The starting design is a 91-residue helical minibinder that lays its second helix across a DUF1905 domain-containing protein from the Terrabacteria group.

Target sequence: MTGDALEVTGEVWYWRGPAPYHFVTVPMPQAEEIREIAAEVTYGWGMIPVSGRLGATEFTTSLWPKDGGYVVPLKDAVRRAEQIDLDDTVTVHLTIAPRDR

Starting design: SSELLKILLKELEKAAKEAKKAMEKRPKMDEEDLKFLGLGILMQKKDKIEKRLEKAGELSKKSEEKVMKKVMEYYEEDEELAKEIKKAANQ

Modelled complex:
């Protein structure tokens, strides 16, 4: 991982929990890189603040630790703007967000 | 037994209070991000609780439903808090 920037490619999947969310899973090699710096950047609880870009749409979110790795939540506004549906393969450009001043 | 579940549900309540504090410290996050932050904290604690119930031989459909019901109740509180935070930030 160079300069806290990551390029995550994966299929969009859907989680039906208390509130439904769409996700892309971070591949394990990249997830291991995130884990190495997680303690310095997390909110606590292992959540990793990021800024991202999918296609032409920029957004912010937090990576969610799951199953020993991380997942990228895809907000409704981002999915609508980029016309993304379940099972699409997407590439998300992520930057570990700097801590707020 | 119901004693372990009671103890673990109190731990969930502490996580719910921590989730609310985490949300309140981040008024610049949008509403969807605030809700996701709160939910993430609750669900991680739920997973740890269920793992401990499983190791104790107490994970069942009933105990899972009780834990998830509490998560849903706390998440509803987080939804309301997110709205309040964004309303104040837009004032």
């Amino acid at each position: 991982m160079t300069g806290d920037a990551l390029e995550v490619t994966g299929e969009v999947w859907y989680w039906r929990g208390p509130a439904p969310y769409h996700f892309v899973t971070v591949p394990m090699p990249q997830a291991e890189e995130i884990r190495e710096i997680a303690a310095e950047v997390t909110y606590g609880w292992g959540m990793i603040p990021v800024s991202g870009r999918l296609g032409a749409t920029e957004f912010t979110t937090s990576l969610w630790p799951k199953d020993g790795g991380y997942v990228v939540p895809l907000k409704d506004a981002v999915r609508r703007a980029e016309q993304i549906d379940l099972d699409d393969t997407v590439t998300v450009h992520l930057t570990i967000a700097p801590r707020d001043r | 037994s119901s004693e372990l579940l009671k103890i673990l549900l109190k731990e969930l309540e502490k996580a719910a209070k921590e989730a609310k504090k985490a949300m309140e410290k981040r008024p610049k996050m949008d509403e969807e991000d605030l809700k996701f932050l709160g939910l993430g904290i609750l669900m991680q604690k739920k997973d740890k609780i269920e793992k401990r119930l499983e190791k104790a031989g107490e994970l069942s459909k009933k105990s899972e439903e009780k834990v998830m019901k509490k998560v849903m109740e706390y998440y509803e509180e987080d939804e309301e808090l997110a709205k309040e935070i964004k309303k104040a930030a837009n004032q």

All structures and binding outcomes here are computed predictions, and none has been measured.

On binder helix 2, Phe36, Leu39 and Met43 cover the target's aromatic patch of Trp15, Tyr21 and Trp64, while Leu37 and Ile41 meet target loop residues Tyr43 and Trp45, respectively. Binder Asp30 and Asp33 form salt bridges with target Lys75. Helix 1 also reaches target Trp45, and helix 3 rests against target Pro18 and Ala19. Each mutant is made from, and compared with, the best design so far, called the incumbent.

## Mutant 1

Lys45→Ala shortens a helix 2 side chain that has no steady target contact. Predicted binding surpasses that of the starting design, and the mutant becomes the incumbent. Binder Ala45 and Ala15 both now pack against target Trp45, suggesting that removing the long lysine lets the indole ring settle between helices 1 and 2.

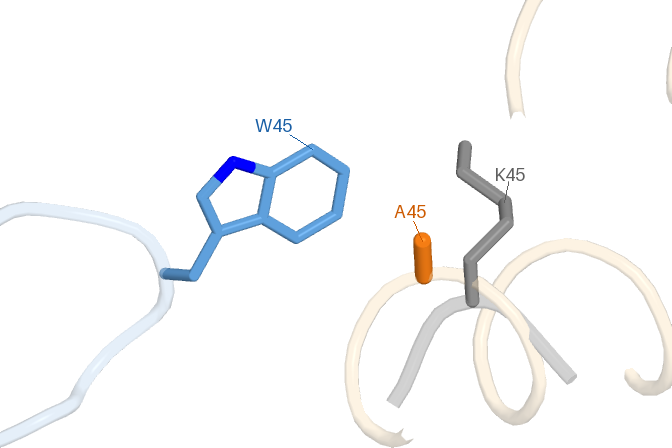
Lys45→Ala near target Trp45, with the old side chain gray, the new one orange and the target blue. These views use one predicted model apiece and draw its polar contacts as dashes; some don't hold up in repeat predictions, and the text doesn't count them.

## Mutant 2

Arg26→Met/Leu37→Met/Tyr75→Leu alters loop and helix 2 residues that both touch target Tyr43, Leu37 also meeting target Met47, and a helix 3 tyrosine resting on target Ala19. The edits are predicted to weaken the interaction greatly. No reliable bound pose emerges, so the loss cannot be traced to a particular contact.

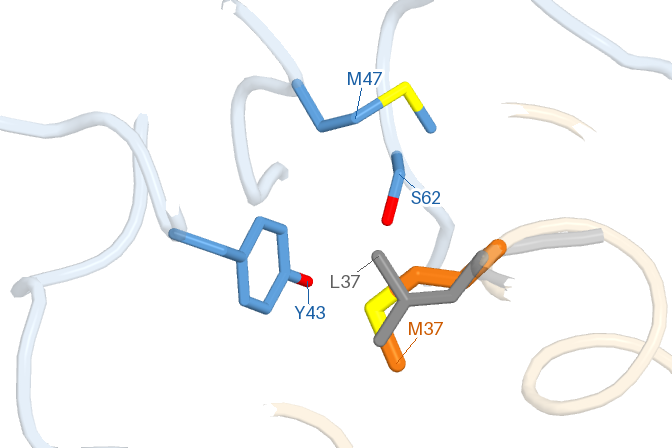
Leu37→Met, laid onto the earlier design's pose, with target Tyr43, Met47 and Ser62.

## Mutant 3

In Glu18→Arg/Asp33→Glu/Tyr75→Gln, the original glutamate hydrogen-bonds to target Trp45, the aspartate engages target Thr60 and Lys75, and the tyrosine touches target Ala19. Affinity is estimated to be far lower than the incumbent's. The binder cannot be placed with confidence. Charge reversal, a longer acid and loss of the ring could each disturb the fit.

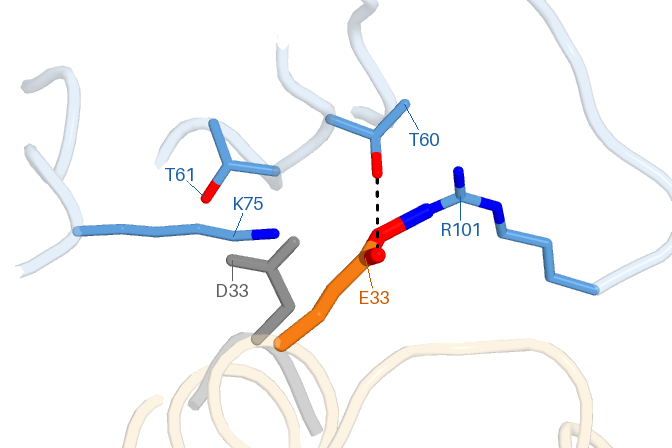
Asp33→Glu with target Thr60, Thr61, Lys75 and Arg101.

## Mutant 4

Gln44→Ile/Lys46→Gln changes helix 2, where Gln44 lies against target Trp45 and Pro65 and hydrogen-bonds to the latter's backbone. Binder Lys46 has no regular partner. Set against the incumbent, the mutant is a much weaker predicted binder. Its pose is uncertain, but isoleucine cannot supply the side-chain hydrogen bond, which may contribute.

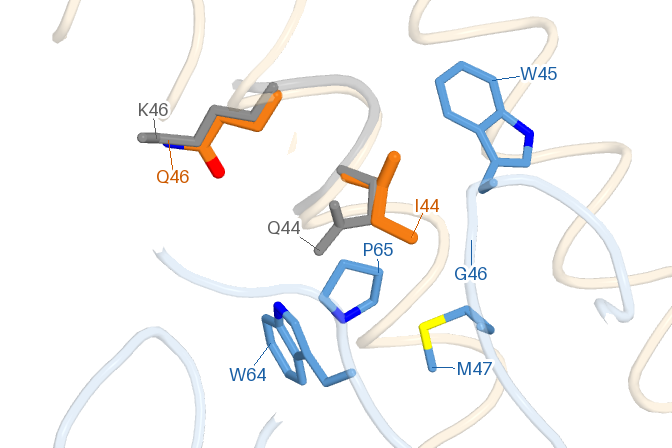
Gln44→Ile/Lys46→Gln, laid onto the earlier design's pose, with target Trp45, Trp64 and Pro65.

## Mutant 5

Ala22→Leu/Phe36→Leu/Asp47→Glu replaces a phenylalanine seated among target Tyr21, Phe23, Trp64 and Pro73, along with two residues lacking steady contacts. Judged against the incumbent, the edits confer improved predicted binding, and all are carried forward. Binder Leu36 meets target Tyr21, Pro73 and Lys75, binder Leu22 grazes target Tyr43, and binder Glu47 sits near the like charge of target Asp67. Leucine may fit the aromatic patch more easily than a rigid ring, but no edit can be credited alone.

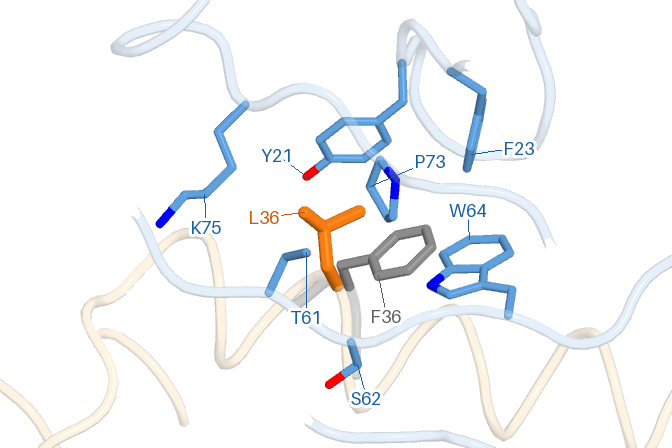
Phe36→Leu with target Tyr21, Phe23, Trp64, Pro73 and Lys75.

## Mutant 6

Glu32→Arg/Lys35→Gln/Ile41→Leu replaces a glutamate that contacts target Tyr21 and Lys75 and hydrogen-bonds to the backbone of target Asp76, despite their shared charge. The lysine brushes target Tyr21, and the isoleucine lies on target Trp45. Computed binding trails far behind the incumbent's, with no dependable pose. Any relief of charge repulsion is apparently outweighed, perhaps by disturbed packing.

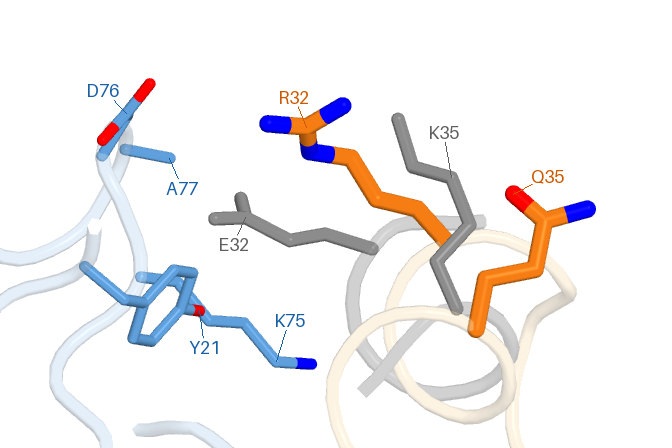
Glu32→Arg/Lys35→Gln with target Tyr21, Lys75, Asp76 and Ala77.

## Mutant 7

Ile41→Lys/Gln44→Val changes two residues that touch target Trp45, the glutamine also bonding to the backbone of target Pro65. The pair is expected to weaken the interaction sharply. The new contacts are unresolved. A charge in place of a hydrophobic contact and the loss of the amide are both plausible costs.

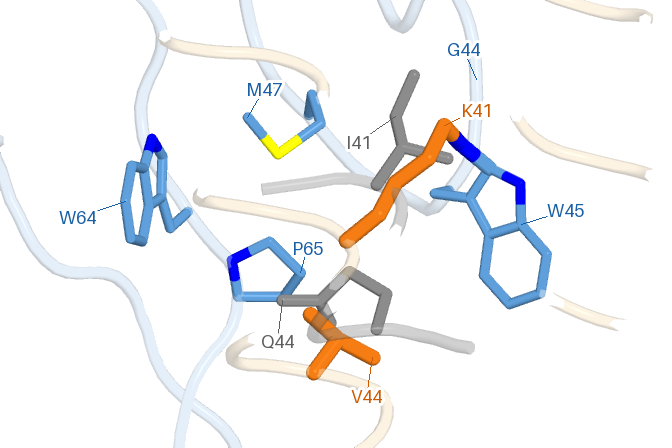
Ile41→Lys/Gln44→Val with target Trp45, Met47, Trp64 and Pro65.

## Mutant 8

Ala45→His puts a ring where a methyl group meets target Trp45. Estimated affinity is far below the incumbent's, and the complex has no well-defined arrangement. Since alanine also outperforms lysine here, the position probably needs a small side chain that leaves room for the tryptophan.

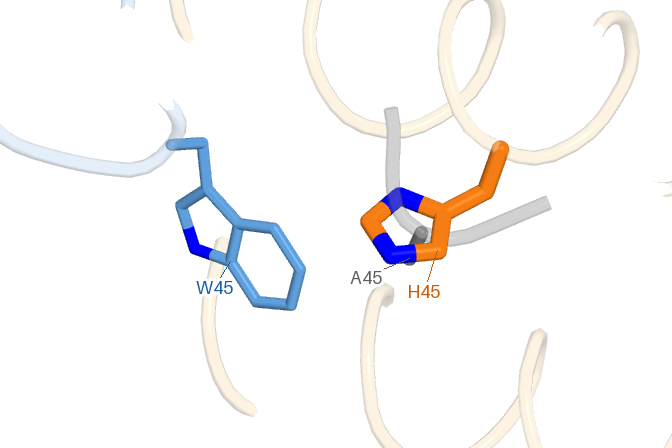
Ala45→His beside target Trp45.

## Mutant 9

Arg26→Phe replaces a loop arginine that leans on target Tyr43 and Arg101 and hydrogen-bonds to the backbone of target Arg99. The mutant is modelled as roughly equivalent to the incumbent, which is retained. Binder Phe26 contacts the same target residues, while binder Leu22 and Lys28 gain packing with target Tyr43 and Arg101, respectively. This packing may offset the lost hydrogen bond.

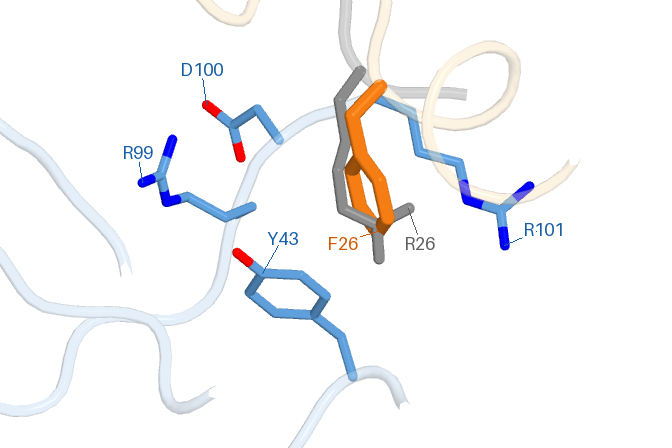
Arg26→Phe with target Tyr43, Arg99, Asp100 and Arg101.

## Mutant 10

Gly40→Leu adds a side chain where helix 2 just skims target Met47 and Trp64. Relative to the incumbent, it confers greatly diminished predicted binding. No credible pose results. The helix likely passes too close to the target here to accommodate leucine.

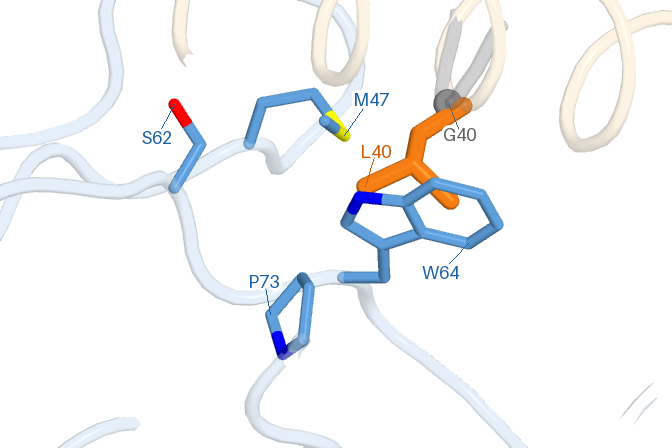
Gly40→Leu, laid onto the earlier design's pose, with target Met47, Ser62, Trp64 and Pro73.

## Mutant 11

Arg26→Met/Tyr75→Leu removes the arginine beside target Tyr43, Arg99 and Arg101, and a tyrosine that now covers target Pro18 and Ala19 and hydrogen-bonds to target Tyr21. Predicted binding falls far short of the incumbent's. The methionine keeps only target Tyr43 and the leucine only target Pro18, while binder Leu39 loses target Pro18 and Tyr21. Because position 26 tolerates phenylalanine, losing the tyrosine seems the likelier cause, although neither edit is tested alone.

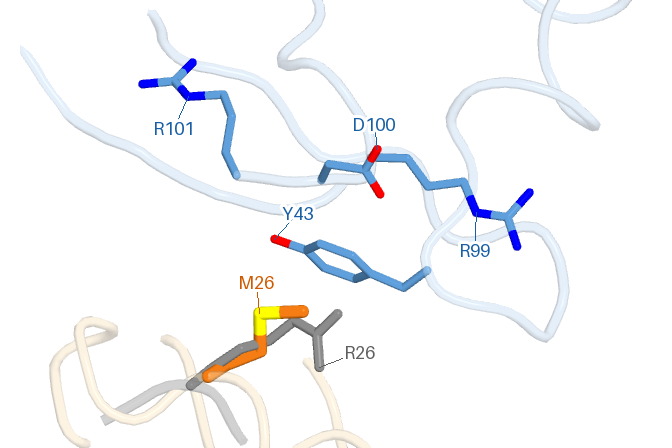
Arg26→Met with target Tyr43, Arg99, Asp100 and Arg101.

## Mutant 12

Glu18→Asp/Leu36→Ile/Ile41→Leu alters a hydrogen bond and a packing contact with target Trp45, plus the leucine facing target Tyr21, Pro73 and Lys75. The combination is predicted to weaken the interaction severely, leaving the pose in doubt. Charge and hydrophobicity are conserved, so reach or branching probably matters at one or more of these positions.

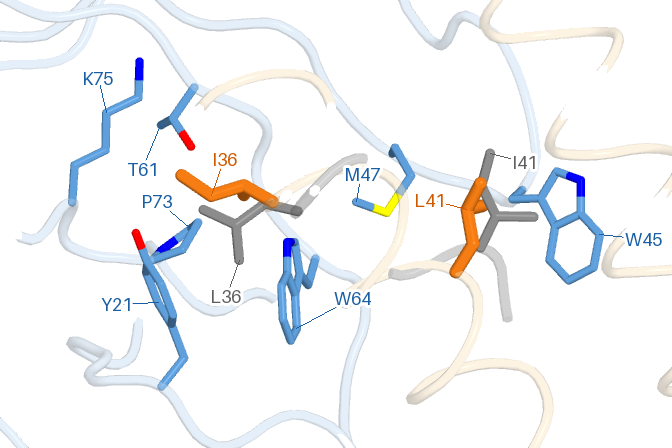
Leu36→Ile/Ile41→Leu with target Tyr21, Trp45, Trp64, Pro73 and Lys75.

## Mutant 13

Met29→Asn/Ile41→Tyr replaces residues resting on target Tyr43 and Trp45, respectively. Affinity is estimated to be much lower than the incumbent's. Binder Tyr41 spreads over target Tyr43, Gly44, Trp45 and Met47 and hydrogen-bonds to the Tyr43 backbone. However, binder Asn29 has no lasting contact, and binder Asp33 loses its bond to target Thr60. The added contacts may come at the expense of seating elsewhere.

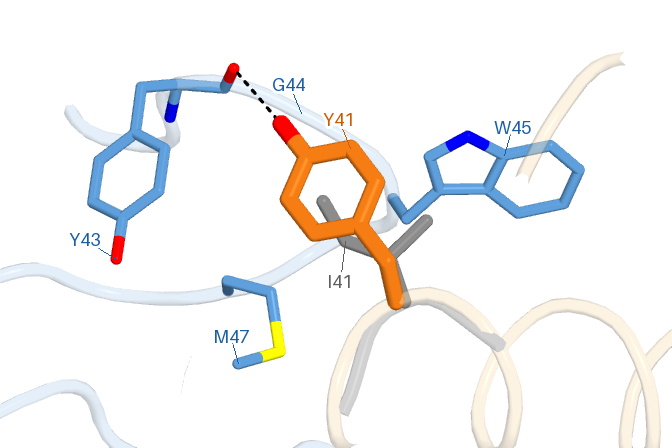
Ile41→Tyr with target Tyr43, Gly44, Trp45 and Met47.

## Mutant 14

Arg26→Phe/Ile41→Tyr substitutes rings for the arginine against target Tyr43 and the isoleucine against target Trp45. Compared with the incumbent, this is a far weaker binder in the prediction, with no trustworthy placement. Arg26→Phe alone is about neutral, which points to Ile41→Tyr, possibly because it is too bulky.

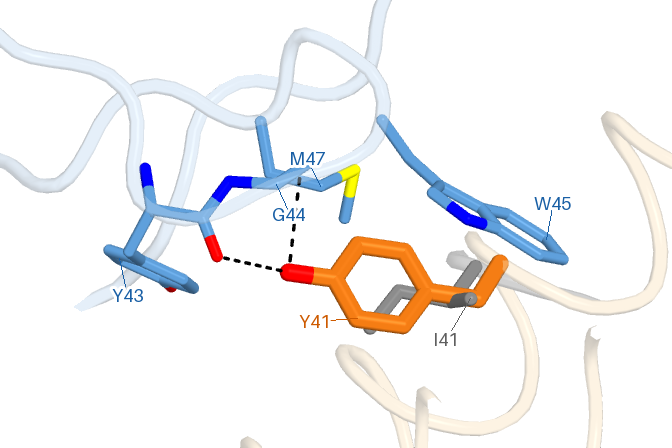
Ile41→Tyr beside target Tyr43, Gly44, Trp45 and Met47.

## Mutant 15

Ala15→Arg lengthens a helix 1 residue that touches target Trp45. Judged against the incumbent, it confers much poorer computed binding. The arginine still meets that tryptophan, but binder Glu18 loses its hydrogen bond to it and binder Ala45 loses its packing. The long side chain appears to disrupt the pocket around the ring.

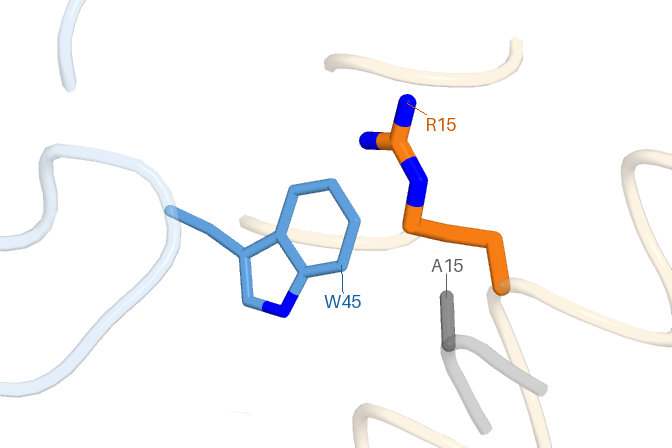
Ala15→Arg beside target Trp45.

## Mutant 16

Met68→Phe changes a helix 3 residue lying on target Pro18. Predicted binding trails that of the incumbent. The phenylalanine keeps that contact and adds target Gly17, so the contacts alone do not explain the decline.

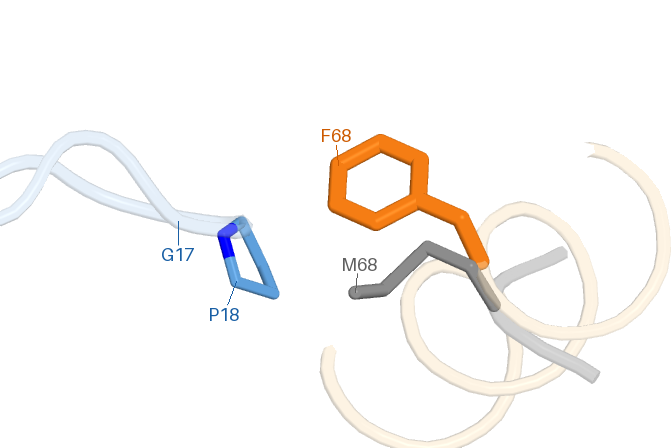
Met68→Phe with target Gly17 and Pro18.

## Mutant 17

Glu64→Lys/Met72→Ser alters helix 3, where the glutamate has no steady target contact and the methionine rests on target Pro18. The pair is predicted to strengthen the interaction and is carried forward. Binder Lys64 likewise has no steady partner, and binder Ser72 only brushes target Pro18. The contacts do not account for the gain, and the two edits' effects cannot be separated.

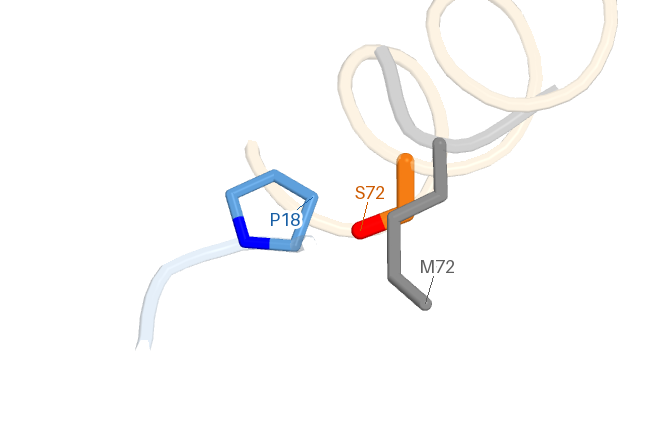
Met72→Ser beside target Pro18.

## The best design and what the target favors

Mutant 17 is the best design overall, with a confidently modelled interface and far better predicted binding than the start. It carries Ala22→Leu/Phe36→Leu/Lys45→Ala/Asp47→Glu/Glu64→Lys/Met72→Ser.

Final design: SSELLKILLKELEKAAKEAKKLMEKRPKMDEEDLKLLGLGILMQAKEKIEKRLEKAGELSKKSKEKVMKKVSEYYEEDEELAKEIKKAANQ

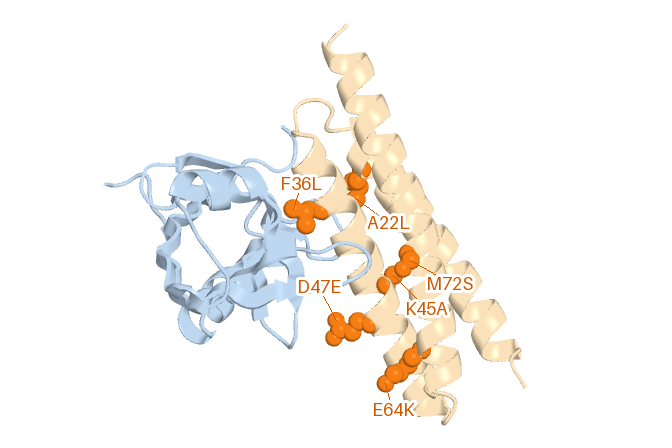
The final complex, with the target pale blue, the binder pale orange and side chains that differ from the start as orange spheres.

The predictions favor a close-fitting pocket for target Trp45, built from small binder residues at 15 and 45, isoleucine at 41 and a hydrogen-bonding glutamate at 18. Glutamine at 44 adjoins this pocket and bonds to the backbone of target Pro65. Elsewhere on helix 2, the favored design presents hydrophobic Leu36, Leu37, Leu39 and Met43 to the target's aromatic residues, with glycine at 40 apparently allowing a close approach.

Around this core, it keeps binder Asp30 and Asp33 paired with target Lys75, binder Met29 on target Tyr43, and binder Met68 and Tyr75 on target Pro18, the tyrosine also bonding to target Tyr21. Binder position 26 accepts arginine or phenylalanine. Many of these preferences rest on combined edits or on contacts alone. The predictions argue most clearly against bulky side chains at binder positions 15, 40 and 45, tyrosine at 41 and, less strongly, phenylalanine at 68, even where the larger residue touches more of the target.